Substitutions in a nanobody designed against OsmC

The target is the osmotically inducible protein OsmC from Pseudonocardiaceae.

Target sequence: MGAISDGRRGRGADPPHPIDEREAVRVPAGLYPCPVGEPNVWSVARLPAPESEAADLSVNGLELSCAVPDDAGSEPAGATPFGLLAASLSSCTAMSVRTFLVRWRIDPGAVTVRVGVHQDTPPMLDRQVTVAAEISPDLREQLAGVVDSTPVTVLLRDAMTIRTVLTTGAG

Starting nanobody, numbered sequentially rather than by an antibody scheme: EVQLVESGGGLVQPGRSLTLSCAASGFSISGPQVGWYRQAPGKQRELVASIFRSTAAYADSVKGRFTISRDNAKNSIYLQMNSLRPEDTALYYCAAVDFAKDRDYWGQGTQVTVSS

Co-folded model of the target and the binder:
């Protein structure tokens, strides 16, 4: 295994600086096999009565509410099922953008990701990614590729088109 | 099993050149973002150069002096370091980041020391 012992122990007089903030979410090798039939993320939705206007949700123990969609087209009081779909993509994208920039030692500033769900035929997602940090054109091109490769993006694009606009330096 | 193995480090004089190599096994280097990080004594680890898809990117401190390249047939990544300076002295790590699986892989590092 090439990542056995940290070669830092052979460097000059000073010990290595702690470097764990970029690796705070790193998963050691061998942690990805999941038991068959045992997902590592659970979501439970409960409608306690036939007249319920919202589902009680639990996502790995976090309690949320999800409003029943309103056919009349009025704005719902909270998250809807498609709102949660949009939230999964927007949050995954924002976290991935932040991680990329931190790896380049760039303070990202504000990262804002807006996702719109279009239920037309074909269904599609519009994603607007706005990053306050100014970055070089080469890094921006790499960042566009990162946005296209986030875990939720990869899962969804087999079923839907995702159109992305990336804006940087929008302080 | 995934491995990244760096080689090519050493002691060099200022102004000289050095090529680092990183051999990958257990995955293809063509998918993830691959790159070189370095950590000087007493400093935080910093990303020096990376390739993702068709684009290479560089830290400002090395731009114009360092060139990252990838050989998919040999499943290897290289860092050509020209016009080396004492401040380039660091432990250099090869890394691969698979954003789709939210995973990072790291080598053990190879030391580069630039001094007269």

All structures and changes in binding described here are computational predictions, not measurements.

Following F52A, in CDR2 of the nanobody, the complex is predicted to be far less stable. The original phenylalanine lies against Q142, G145 and V146 on a target helix, where the glycine leaves room for a flat ring to approach. The alanine variant cannot be placed with confidence, but a methyl group is probably too small to cover this patch.

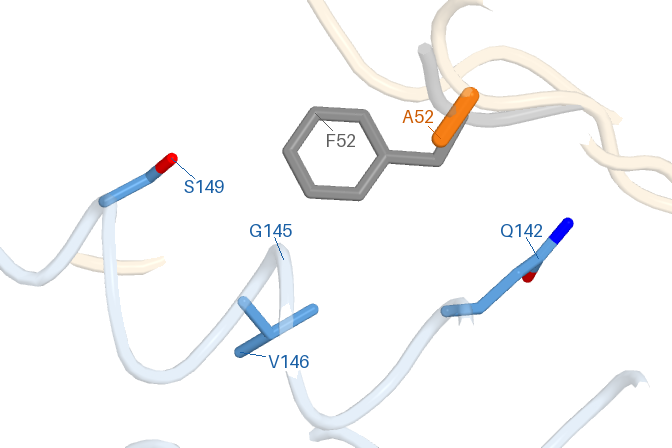
F52A laid onto the earlier design's pose, with the old side chain in gray, the new one in orange and target Q142, G145, V146 and S149 in blue. Here and below, any dashes link polar atoms that lie close in one sampled model; the text follows the consensus of the predictions, so the two can differ.

The D104T variant, in CDR3, is expected to keep about the affinity of the starting design, and is not carried forward. The aspartate forms a salt bridge with target R103, and threonine hydrogen-bonds to the same arginine in a shifted pose. A neutral polar partner therefore seems sufficient here.

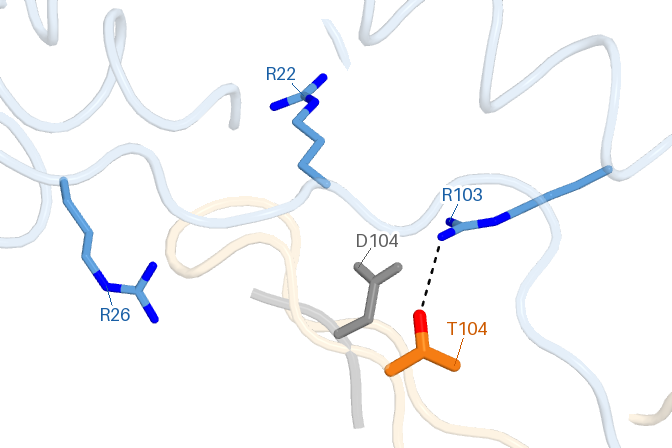
D104T with target R22, R26 and R103.

T55R, in CDR2, greatly weakens predicted binding. The threonine fits against target D138, E141 and Q142, with a hydrogen bond to E141 and a backbone hydrogen bond to Q142. Arginine might seem suited to the two acidic residues, yet no reliable pose emerges, which suggests that the close fit of a short side chain matters more than complementary charge.

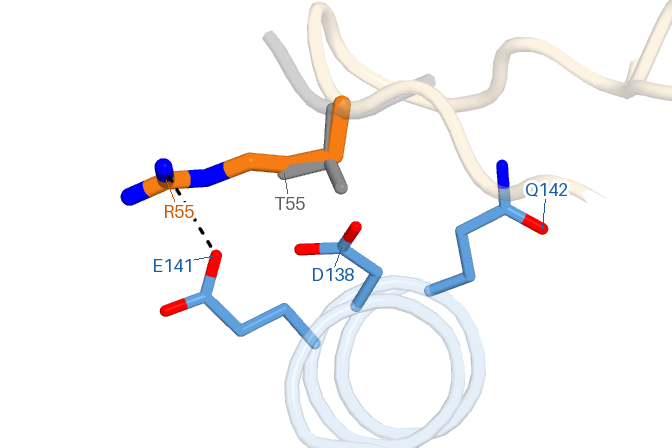
T55R with target D138, E141 and Q142.

Following S50F, also in CDR2, the modelled complex is much less stable. The serine is hydrogen-bonded to target Q142 through both side-chain and backbone interactions. Phenylalanine has no hydroxyl and probably crowds the site, although the variant's position is too uncertain to show this.

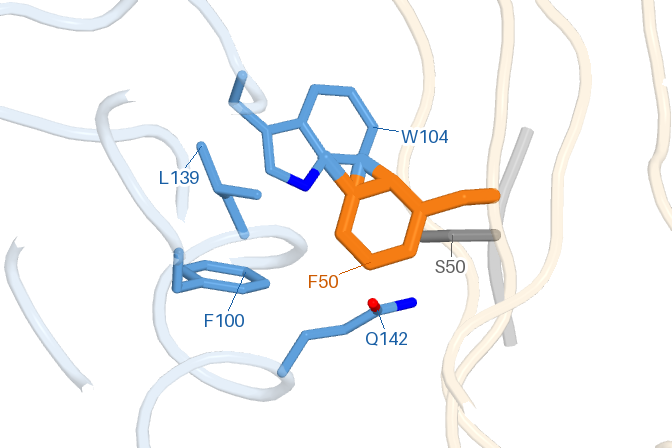
S50F with target F100, W104, L139 and Q142.

The A57F variant is expected to lose much of its affinity for the target. This CDR2 alanine nestles among target W104, D138, L139 and Q142. With phenylalanine the model finds no convincing arrangement, plausibly because a methyl group already fills the available space.

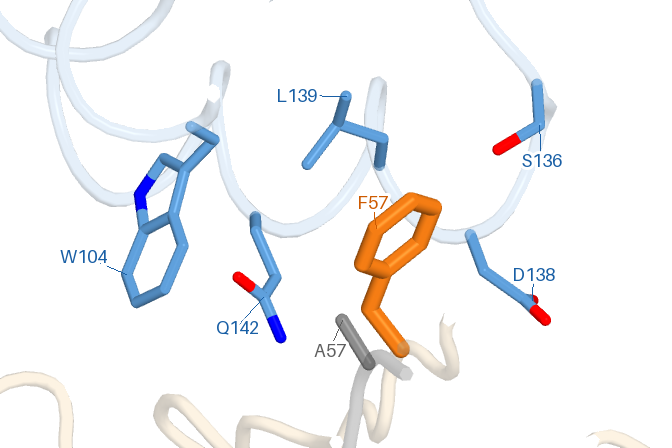
A57F with target W104, D138, L139 and Q142.

D104R weakens predicted binding. It replaces the acidic partner of target R103 with another positive charge, and the resulting pose is uncertain. Charge repulsion would explain why this position accepts aspartate or threonine more readily than arginine.

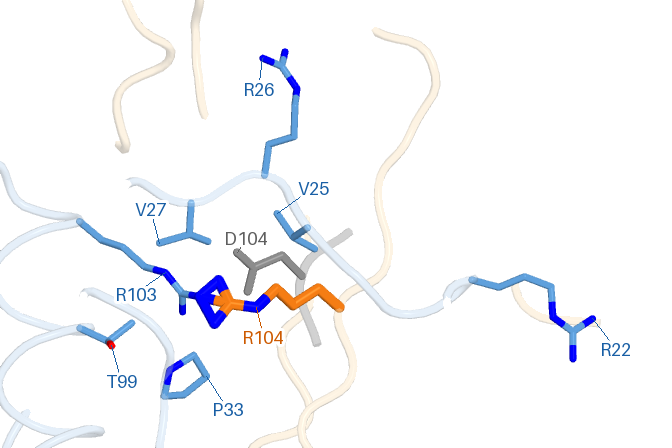
D104R with target residues including R22, R26, T99 and R103.

Following S50L, the complex is computed to be far less stable. Leucine is smaller than phenylalanine, but it likewise cannot reproduce the serine's side-chain hydrogen bond to target Q142, and it yields no dependable pose. The difficulty thus seems to extend beyond aromatic rings to added bulk or lost polarity.

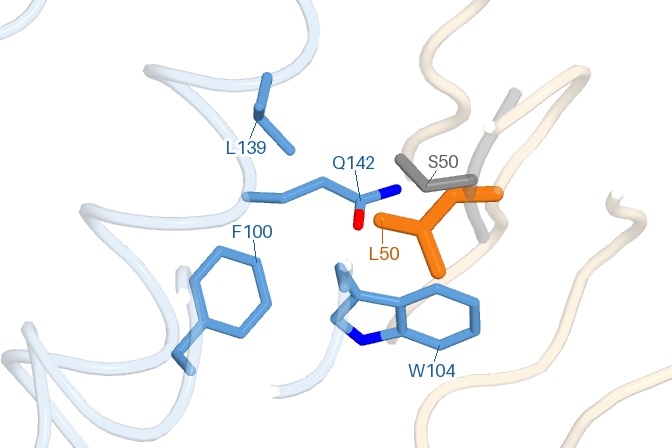
S50L with target F100, W104, L139 and Q142.

The T55Y variant is predicted to suffer a large loss of affinity. Tyrosine retains a hydroxyl but holds it much farther from the backbone, probably too far to mimic the threonine's bond to target E141. As with arginine, no trustworthy structure results, consistent with limited room beside target D138 and Q142.

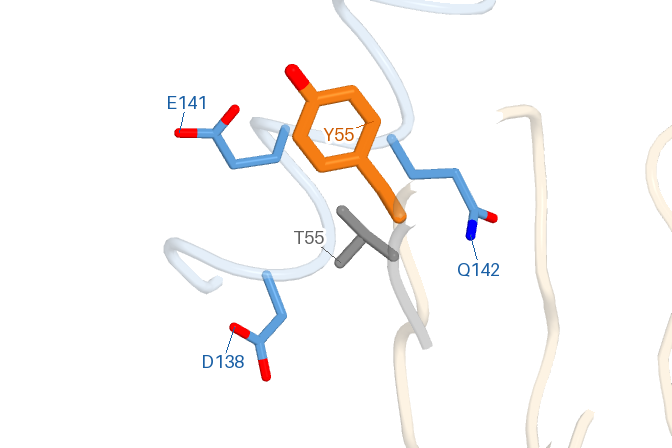
T55Y with target D138, E141 and Q142.

D102G, in CDR3, has essentially no effect on predicted binding, so the starting design remains the best so far. A backbone hydrogen bond to target Y32 disappears, the pose shifts, and the glycine makes no lasting contact. The aspartate apparently contributes little overall.

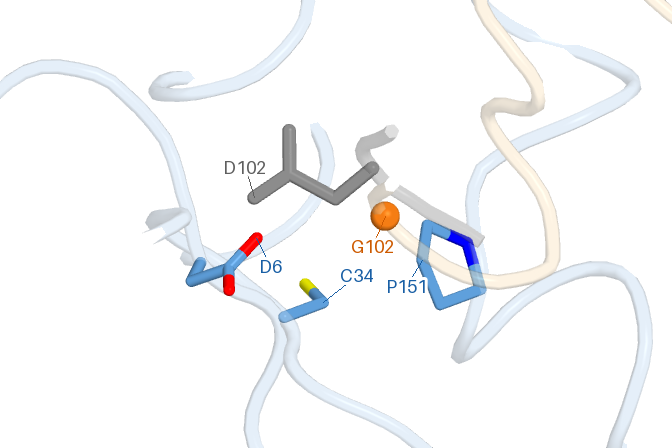
D102G with target D6, C34 and P151.

Following F52P, the predicted complex is much less stable and has no well-defined geometry. Proline removes the aromatic surface that covers target Q142, G145 and V146, and may also distort CDR2. Since alanine fares similarly, loss of the ring is the simplest shared explanation.

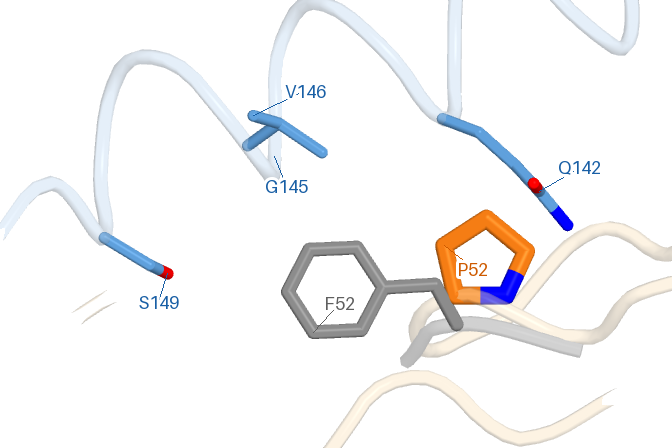
F52P laid onto the earlier design's pose, with target Q142, G145, V146 and S149.

The D102R variant is expected to gain affinity, and becomes the best design so far. The pose shifts, and the backbone hydrogen bond to target Y32 gives way to packing against target P151. No salt bridge appears, so the benefit may come from the long arginine side chain resting on the proline ring.

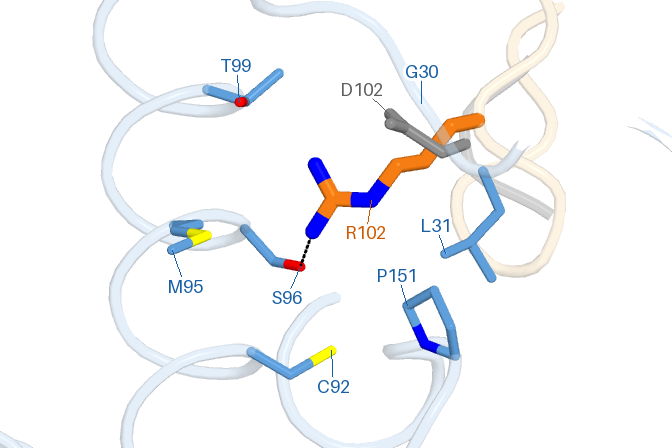
D102R with target residues including C92, M95, S96 and P151.

R102Y, made on this new design, weakens predicted binding, and the arginine is retained. Tyrosine still touches target P151 and also reaches C34, P35 and V36, but the nanobody moves and its A100 loses a backbone-to-backbone hydrogen bond with target S149. The added packing seems not to compensate for that loss.

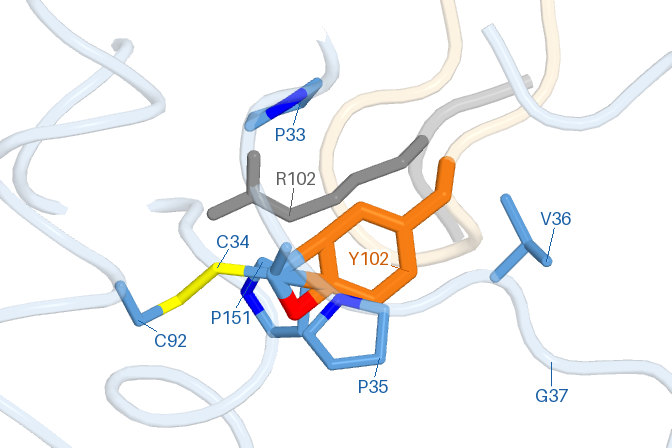
R102Y with the old binder laid onto the new pose, showing target residues including C34, P35, V36 and P151.

Following F99W, in CDR3, the modelled complex is more stable, and the substitution is carried forward with D102R. In the preceding design the phenylalanine packs only against target V146, whereas tryptophan spans target S96, T99, F100, V146 and S149. The larger ring probably helps by bridging two helical segments. As the pose adjusts, nanobody A100 gains contact with target V154, while nanobody Q33 gives up its hydrogen bond to target Q142.

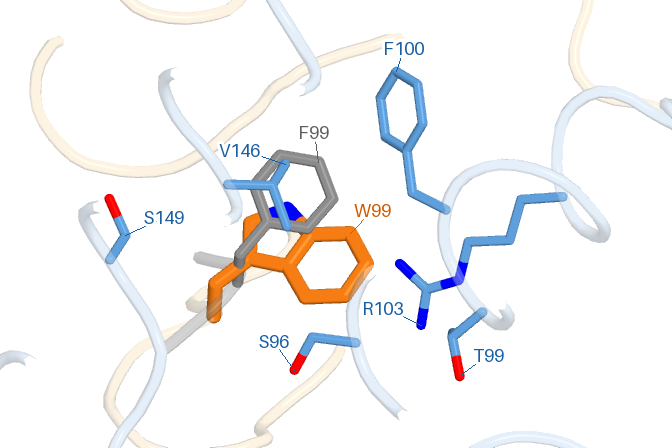
F99W with target S96, T99, F100, R103, V146 and S149.

The P32L variant, in CDR1, is predicted to gain further affinity and becomes the best design so far. Neither proline nor leucine makes a persistent contact with the target, so the contacts do not explain the gain. The pose does shift, and an indirect effect on loop shape is possible.

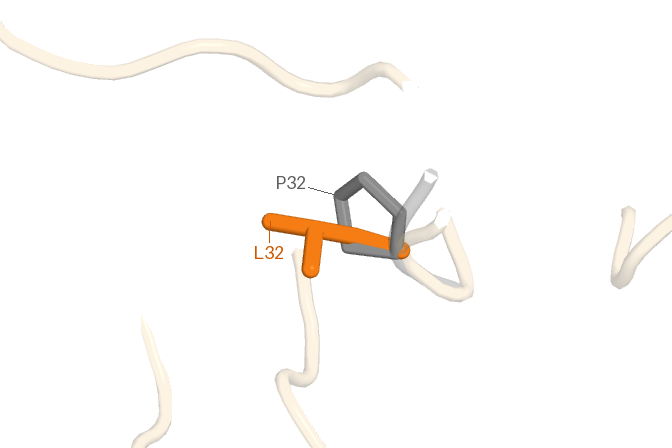
P32L, with no target residue close enough to be drawn.

R53K, in CDR2, leaves predicted binding about the same and is not adopted. Both side chains lie against target G145. Lysine loses the salt bridge to target D148 but also avoids the arginine's proximity to positively charged target R157, and the two effects may cancel.

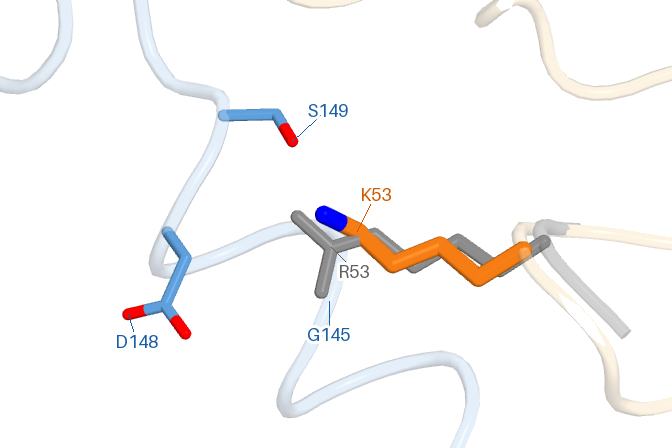
R53K with target G145, D148 and S149.

Following I51H, the complex is computed to be about equally stable, and the isoleucine stays. Either residue at this CDR2 position only grazes target Q142, which may account for the tolerance. A shift in pose brings nanobody S50 against target W104 without evident benefit.

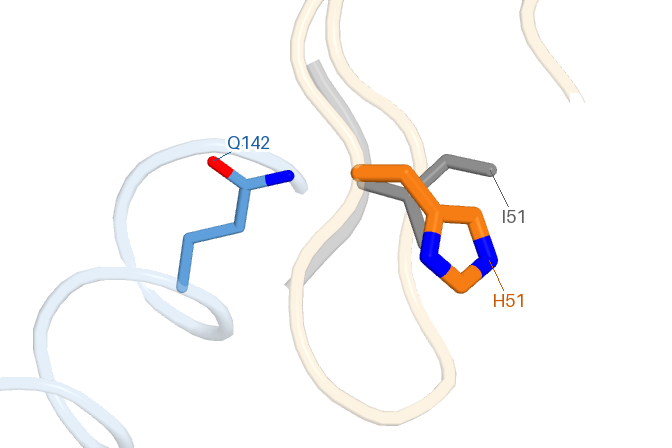
I51H with target Q142.

The S50Y variant is expected to bind far more weakly than the best design so far. The serine's hydrogen bonds to target Q142 give way to a complex that cannot be modelled reliably. Tyrosine has a hydroxyl yet fares like phenylalanine and leucine, pointing to size as the likely constraint.

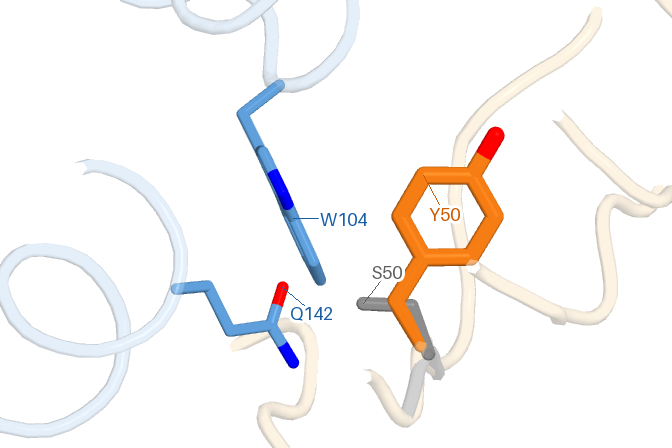
S50Y laid onto the earlier design's pose, with target W104 and Q142.

Q33T, in CDR1, weakens predicted binding and is not kept. The glutamine by now only brushes target F100, Q142 and V146, but the shorter threonine maintains no contact at all, and nanobody R53 loses its packing against target G145. Glutamine may therefore help to position the neighbouring CDR2 loop.

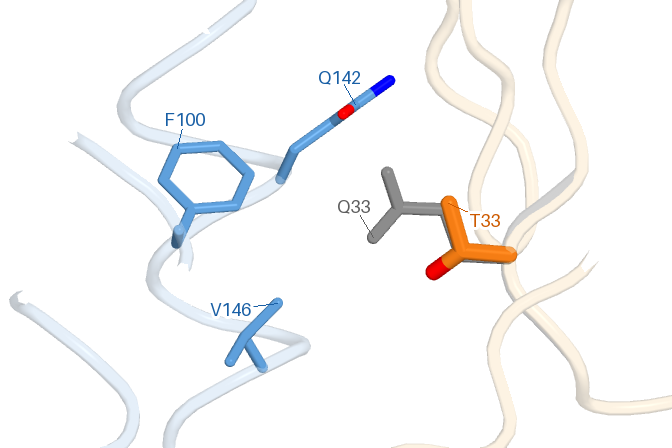
Q33T with target F100, Q142 and V146.

The best design overall is P32L + F99W + D102R. It is predicted to bind far better than the starting nanobody, with moderate confidence in the modelled interface.

Final sequence: EVQLVESGGGLVQPGRSLTLSCAASGFSISGLQVGWYRQAPGKQRELVASIFRSTAAYADSVKGRFTISRDNAKNSIYLQMNSLRPEDTALYYCAAVDWAKRRDYWGQGTQVTVSS

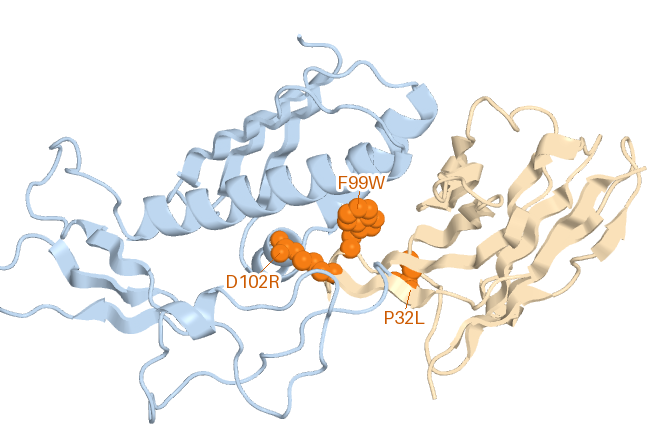
The whole final complex, with the target in pale blue, the nanobody in pale orange and the side chains of P32L + F99W + D102R as orange spheres.

Taken together, the predictions favor a binder whose CDR2 fits closely against the target helix around Q142. This calls for a small hydrogen-bonding residue at nanobody position 50, an aromatic ring at 52 over target G145 and V146, a compact polar residue at 55, and a very small side chain at 57 beside target W104 and L139. Position 53 accepts arginine or lysine. In the framework, Q44 and R45 make backbone hydrogen bonds to target R105 and L47 rests on target W104, although no variant tests them.

In CDR3, the predictions favor tryptophan at 99 between target F100 and V146, arginine at 102 against target P151, and aspartate or threonine at 104 facing target R103. In CDR1 they prefer leucine at 32 and glutamine at 33, despite little direct contact. They argue against bulky residues at nanobody positions 50, 55 and 57, removal of the aromatic ring at 52, a positive charge at 104 and, more tentatively, substitutions that gain packing at the expense of the backbone hydrogen bond between nanobody A100 and target S149.